# Side-chain substitutions in a nanobody designed against a glutaredoxin family protein

The target is a glutaredoxin family protein from unclassified Porticoccaceae.

Target sequence: MRTAVLYIGTACHLCDFAKKILEPIFESKEWDLKKVNINTSDTLREKYGNSIPVVSFPSGKEKGWPFTESQIRDLVKSEDESIYN

Starting nanobody, numbered sequentially along the chain: EVQLVESGGGLVQPGGSLRLSCAASGFSSGIVFMAWFRQAPGKEREGVSGIFINTGTTYYADSVKGRFTISSDNAKNTVYLQMNSLRPEDTAVYYCARYEVRPGSGGGNDIYEYWGKGTLVTVSS

Computed backbone of the complex, before any changes:
């Protein structure tokens, strides 16, 4: 139902840590976390090439590295609250 | 220019301990994340542990939680990986990486990545 997108790259070792931070949070909130490799699109490479990992929310909000568990939990809460408005 | 030098690798028996060090030079400002990765023969490089230098916040792979501890000595620009209760599956080349976050030209952050040459850890009886 609610889906966040984590933009990653083929040789992005930092994305390994991003996944470790994000996956438990989204699983616990019953959100889906889709991983998208930016190398599949020229547009994505241009937009995100030097800034991955980046997580994107349904509202269009984005959070790039660095992010912490508390920052991501706060963003998820904000997205859930916007659904009730 | 940032340079990273790892040390502390070697041969150790199962159950033993080693402490790896990563000394950084060429300091720059901003948010800094330093991490240890490892690569065993025939396997992909994997994240082991990381630390935000500015806050001290740490992260660990599930396979090493409770056995490995990352720490930093910011006065020496050095991070450490204390590896306890070592197992044969911990055998790998361990690499130090440094990620510096800077404002990007496109309105987001740019992430600059630096690597050391690696240090070999062998866990064998």

All structures and outcomes here are computed predictions, and none has been checked by experiment.

## Trial 1

Q: What happens with aspartate in place of Thr55, in the binder's CDR2?

A: The prediction is essentially unchanged. Neither side chain keeps a steady contact with the target, which probably explains why the added charge is tolerated. Binder Tyr59 picks up target Phe17, but the starting design stays in place.

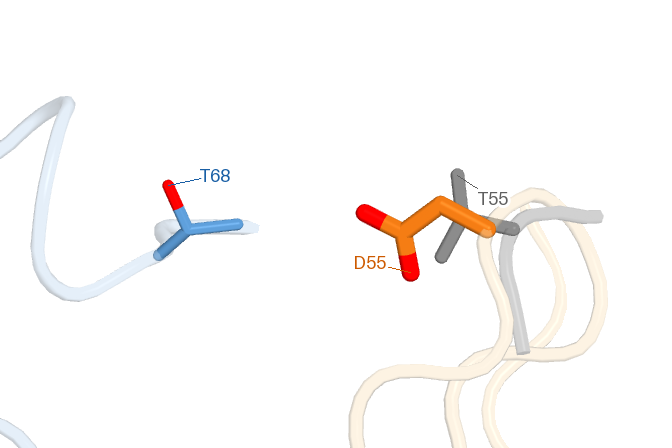
Aspartate in place of Thr55 near target Thr68, with the old side chain gray, the new one orange and target residues blue. These views use one predicted model apiece and draw its polar contacts as dashes; a bond that most other predictions lack is treated as absent in the text.

## Trial 2

Q: How does phenylalanine in place of Val101, in CDR3, fare?

A: It comes out behind in the prediction and is dropped. Valine rests against target Pro66, whereas the variant cannot be placed on the target with confidence. A rigid ring may be hard to accommodate here.

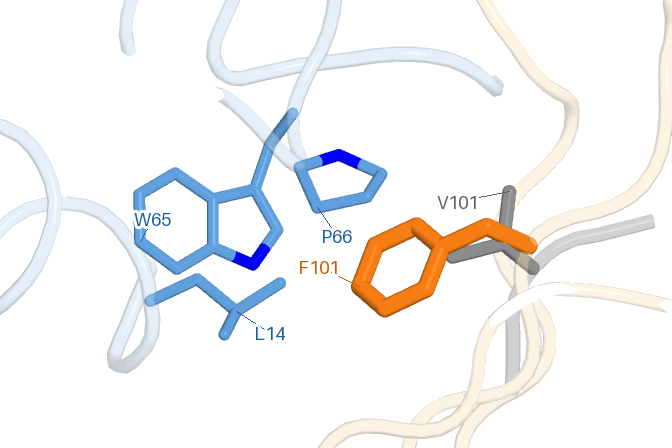
Phenylalanine in place of Val101, with target Leu14, Trp65 and Pro66.

## Trial 3

Q: What follows from lysine in place of Asp110, in CDR3?

A: The variant scores level with the starting design and is not kept. Aspartate only grazes target Asn50, while lysine lies against it. Neither the closer contact nor the reversed charge seems to matter much beside this neutral loop residue.

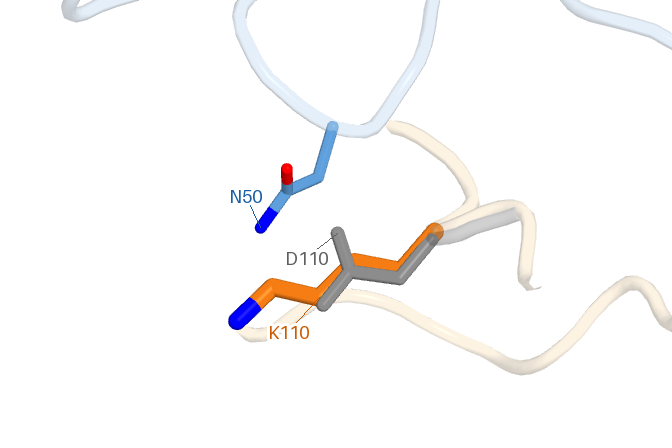
Lysine in place of Asp110, with target Asn50.

## Trial 4

Q: What is the effect of valine in place of Ile111, in CDR3?

A: Predicted binding holds steady, and isoleucine stays. The shorter valine loses target Leu14 but keeps the contact with Trp65 and the backbone-to-backbone hydrogen bond with Asn50. Binder Tyr59 also gains target Phe17. The backbone bond may matter more here than isoleucine's extra carbon.

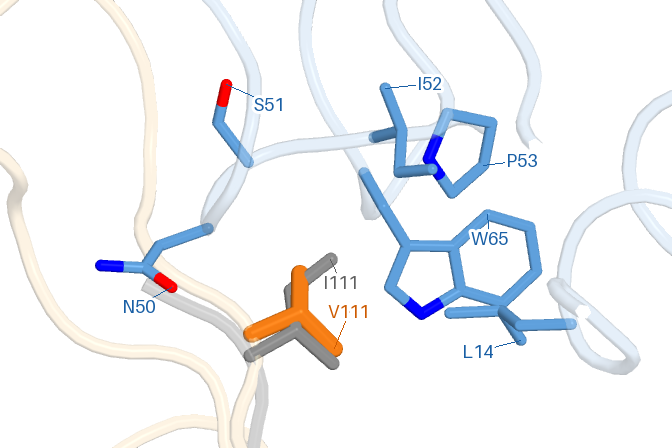
Valine in place of Ile111, with target Leu14, Asn50, Ile52 and Trp65.

## Trial 5

Q: What does arginine in place of Tyr59, in CDR2, do?

A: It is a far poorer predicted binder and is discarded. Tyrosine sits against Ile21 on a target helix, and with arginine no reliable binding arrangement emerges. A charged group is probably a poor match for this hydrophobic surface.

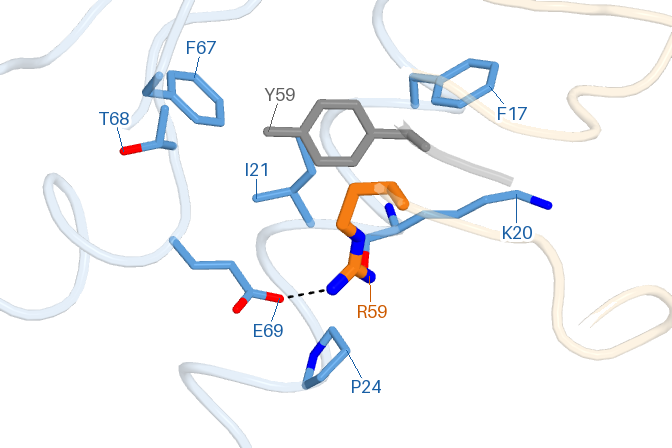
Arginine in place of Tyr59, with target Phe17, Lys20, Ile21 and Phe67.

## Trial 6

Q: How does the design respond to threonine in place of Gly108, in CDR3?

A: The modelled interaction gets stronger, making this the best design so far. Glycine has no lasting target contact, but threonine reaches Val54 on a target strand, and binder Tyr59 gains target Phe17. Threonine plausibly supplies a little nonpolar packing, and it may also make the glycine-rich loop less flexible.

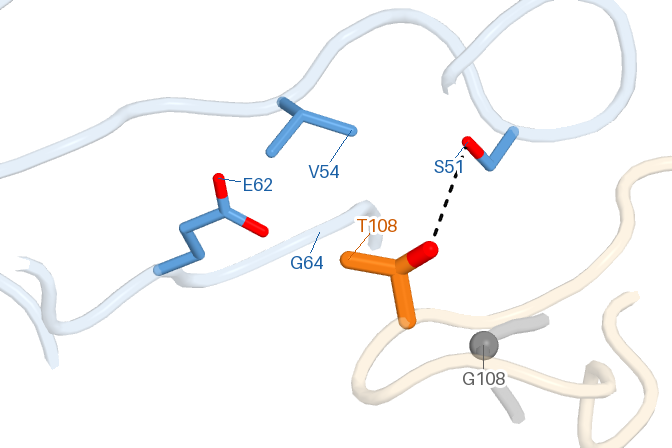
Threonine in place of Gly108, with target Ser51, Val54, Glu62 and Gly64.

## Trial 7

Q: With Thr108 carried forward, what comes of methionine in place of Tyr59?

A: The two designs are about even in the prediction, so tyrosine stays. Methionine covers target Phe17 and Ile21 just as the ring does. Taken with the arginine result, this suggests that nonpolar bulk matters more than aromaticity in this design.

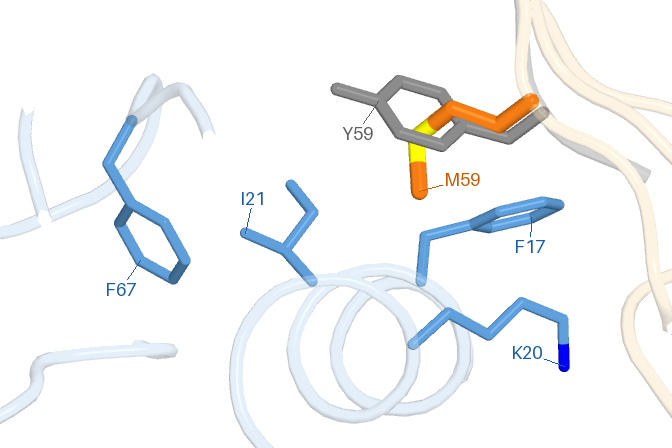
Methionine in place of Tyr59, with target Phe17, Lys20, Ile21 and Phe67.

## Trial 8

Q: What happens with glycine in place of Tyr99, in CDR3?

A: The variant scores far below the best design so far and is dropped. Tyrosine leans on target Leu14, and without it the position of the binder becomes uncertain. Removing the ring probably uncovers a hydrophobic spot and may loosen the base of CDR3.

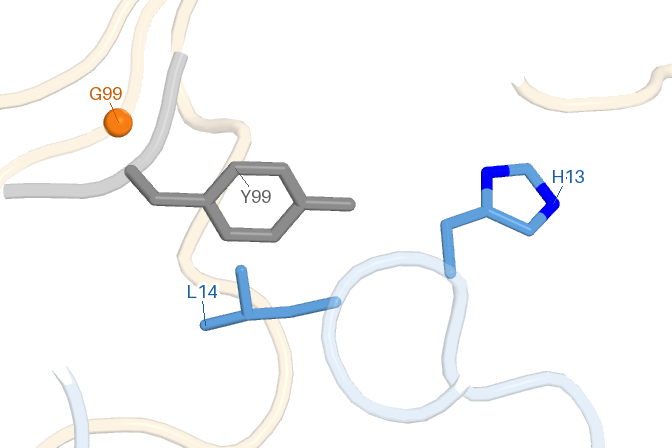
Glycine in place of Tyr99, with target His13 and Leu14.

## Trial 9

Q: How does tryptophan in place of Phe52, in CDR2, compare?

A: It is expected to hurt and is not kept. Both rings contact target Trp65 and Pro66, and binder Val101 even gains Trp65. The contacts do not explain the setback, though the larger ring may crowd this target loop.

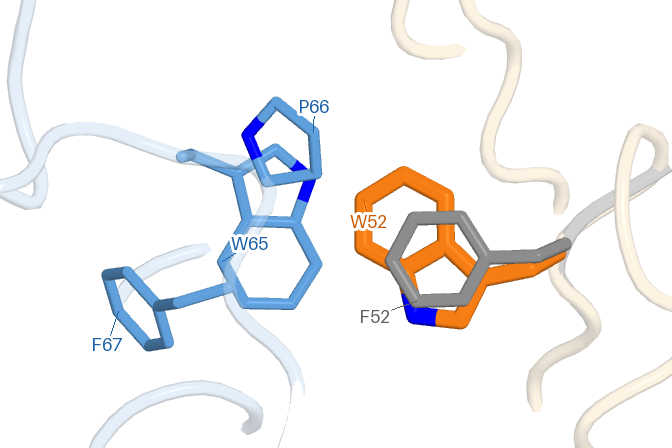
Tryptophan in place of Phe52, with target Trp65, Pro66 and Phe67.

## Trial 10

Q: What is the effect of arginine in place of Tyr99?

A: The modelled interaction gets much weaker, so tyrosine is retained. Where the ring meets target Leu14, arginine yields no dependable model of the complex. Since glycine also does badly, the position seems to need a broad, uncharged surface, which a long charged chain cannot supply.

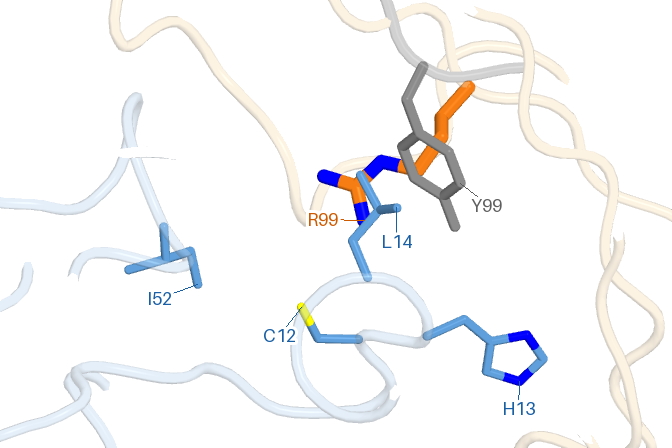
Arginine in place of Tyr99, with target Cys12, His13, Leu14 and Ile52.

## Trial 11

Q: What follows from tyrosine in place of Phe33, in CDR1?

A: The variant comes out behind in the prediction and is set aside. Either ring touches target Leu14, Phe17 and Trp65, and binder Asn109 adds a backbone hydrogen bond to target Ser51. No lost contact accounts for the result, but a hydroxyl may be costly to bury among these hydrophobic residues.

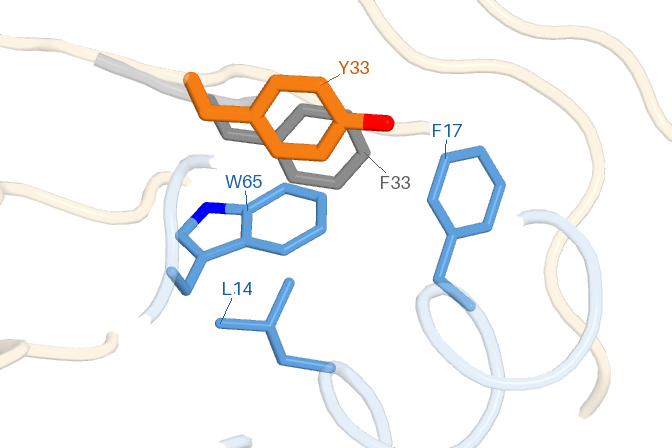
Tyrosine in place of Phe33, with target Leu14, Phe17 and Trp65.

## Trial 12

Q: How does valine in place of Phe52 fare?

A: It is a better predicted binder and becomes the best design so far. Valine keeps target Pro66 but gives up Trp65. Binder Tyr59 now reaches Trp65 and hydrogen-bonds to the backbone of target Phe67, while binder Asp110 settles against target Asn50.

Some CDR3 contacts disappear: Val101 leaves target Pro66, Ile111 leaves target Trp65, and Asn109 loses its hydrogen bond to the Trp65 backbone. A smaller residue at 52 may let Tyr59 approach the target loop, which would also fit the tryptophan result.

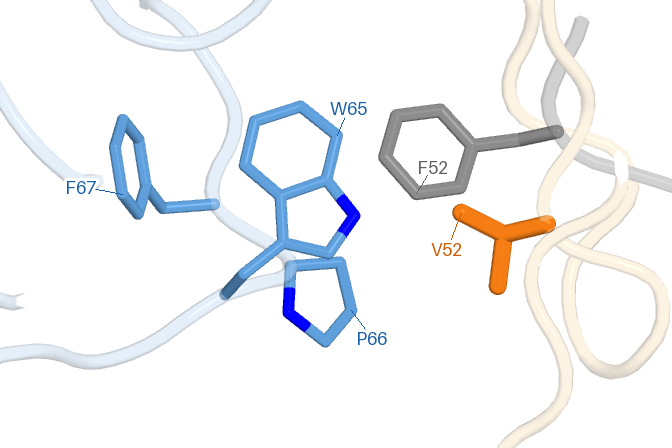
Valine in place of Phe52, with target Trp65, Pro66 and Phe67.

## Trial 13

Q: With Val52 and Thr108 present, what does isoleucine in place of Asp110 do?

A: It makes no clear difference to the prediction, and aspartate stays. Both side chains lie against target Asn50, so this contact does not appear to need a charge.

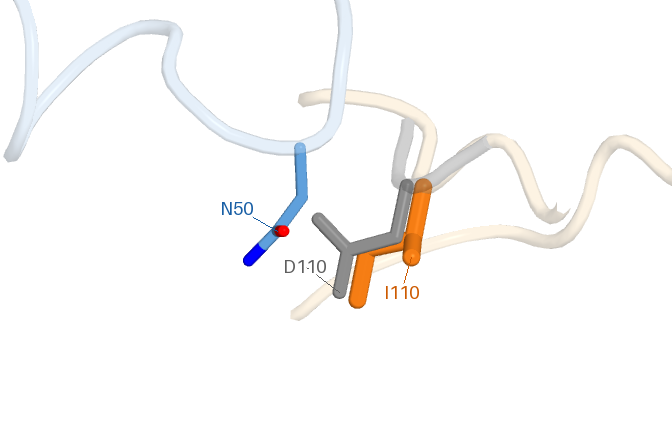
Isoleucine in place of Asp110, with target Asn50.

## Trial 14

Q: What comes of methionine in place of Val101?

A: It is expected to help and is carried forward in the best design so far. Like valine, methionine only brushes target Trp65 and Pro66, so its own contacts do not explain the gain. Binder Thr108, however, now hydrogen-bonds to target Ser51 and regains its contact with Val54. A flexible chain may let CDR3 settle in a way that the rigid phenylalanine, tried in the starting design, does not.

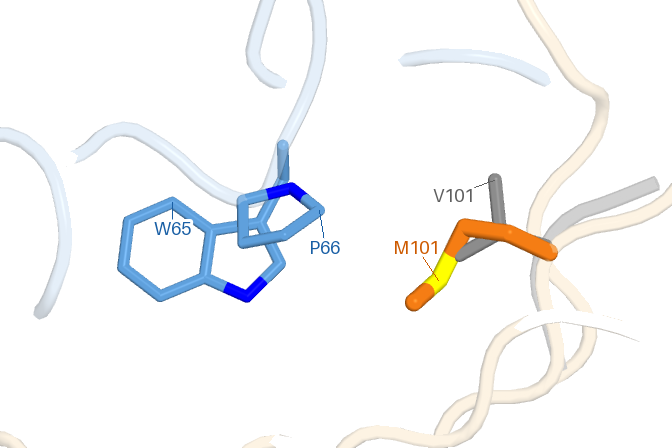
Methionine in place of Val101, with target Trp65 and Pro66.

## Trial 15

Q: How does glutamate in place of Asp110 compare?

A: It scores below the best design so far and is dropped. Glutamate keeps the contact with target Asn50, binder Phe37 gains target Phe17, and binder Asn109 forms a backbone hydrogen bond to target Ser51. These contacts leave the result unexplained. Neither length nor charge alone is an obvious cause, since lysine is long and aspartate is also acidic.

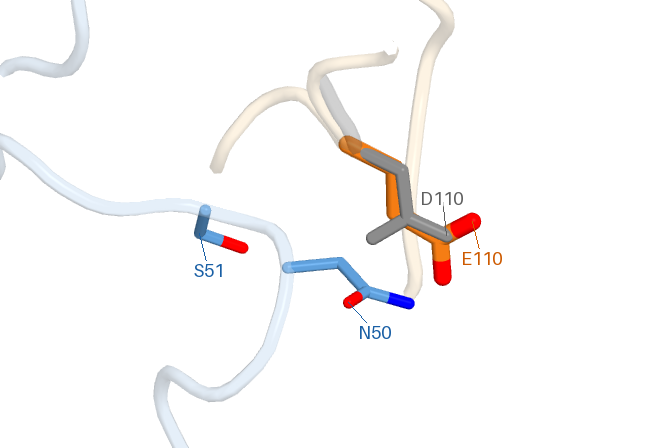
Glutamate in place of Asp110, with target Asn50 and Ser51.

## Trial 16

Q: What happens with asparagine in place of Tyr59?

A: The variant falls far behind in the prediction and is discarded. Tyrosine by now spans target Phe17, Ile21, Trp65 and Phe67 and hydrogen-bonds to the Phe67 backbone. With asparagine, the model finds no convincing placement for the binder. A short polar side chain probably cannot cover this patch, consistent with methionine being tolerated and arginine not.

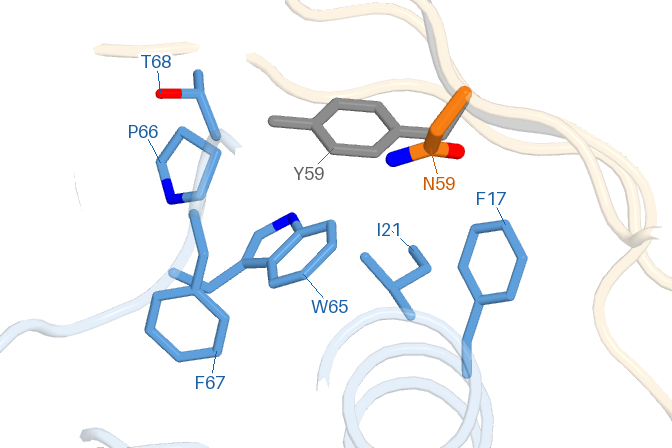
Asparagine in place of Tyr59, overlaid on the earlier design's pose, with target Phe17, Ile21, Trp65 and Phe67.

## Trial 17

Q: With Met101 now present, what is the effect of isoleucine in place of Asp110?

A: Predicted binding is again about the same, and aspartate stays. Aspartate rests on target Asn50, whereas isoleucine only skims Asn50 and Ser51. Binder Phe37 gains target Phe17, and binder Asn109 gains hydrogen bonds from its backbone to target Ser51 and to the backbone of target Trp65. Binder Ile111 loses Ser51, and the shifts may roughly cancel.

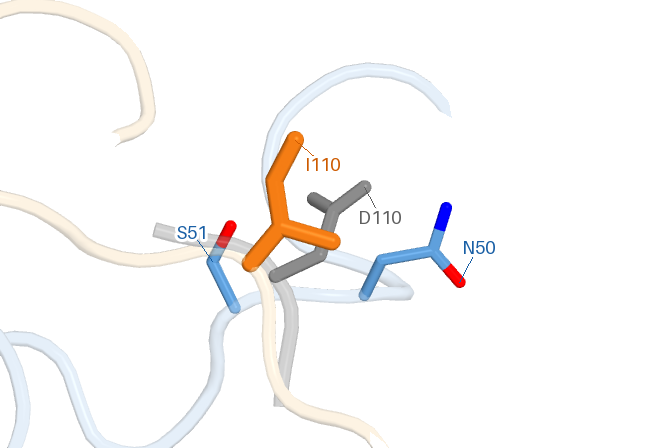
Isoleucine in place of Asp110, with target Asn50 and Ser51.

## The final design

The best design overall comes from trial 14 and carries Val52, Met101 and Thr108. It is a far better predicted binder than the starting nanobody, although its modelled interface is only moderately certain.

Final sequence: EVQLVESGGGLVQPGGSLRLSCAASGFSSGIVFMAWFRQAPGKEREGVSGIVINTGTTYYADSVKGRFTISSDNAKNTVYLQMNSLRPEDTAVYYCARYEMRPGSGGTNDIYEYWGKGTLVTVSS

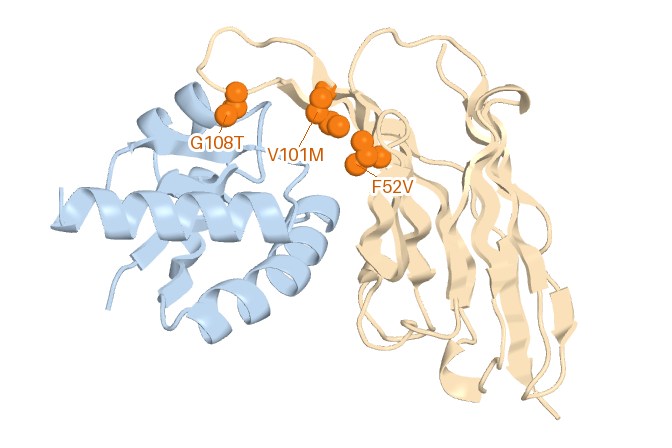
The whole final complex, with the target pale blue, the binder pale orange and side chains that differ from the start as orange spheres.

## What this target wants from a binder

The predictions favor large, mostly nonpolar side chains over the target's helical Leu14, Phe17 and Ile21 and its loop from Trp65 to Phe67. Binder Phe33, Tyr59 and Tyr99 carry this part of the interface. Phenylalanine is preferred to tyrosine at 33, and tyrosine to glycine or arginine at 99. Position 59 tolerates methionine, though that trial precedes tyrosine's hydrogen bond to target Phe67.

Around this core, the predictions favor a small valine at binder position 52, beside target Pro66, and a flexible methionine at 101. Threonine at 108 offers both a hydroxyl for target Ser51 and a nonpolar surface for Val54. Binder Ile111 makes a backbone hydrogen bond with target Asn50, which valine also preserves. In the framework, Phe37, Arg45 and Trp115 contact target His13, and Glu46 forms a salt bridge with target Lys20, but no trial tests these positions.

Binder position 55 tolerates aspartate, and 110 tolerates lysine or isoleucine, without predicted gain. The predictions argue most strongly against arginine or asparagine at 59 and glycine or arginine at 99. They also disfavor tryptophan at 52, phenylalanine at 101, an added hydroxyl at 33 and glutamate at 110.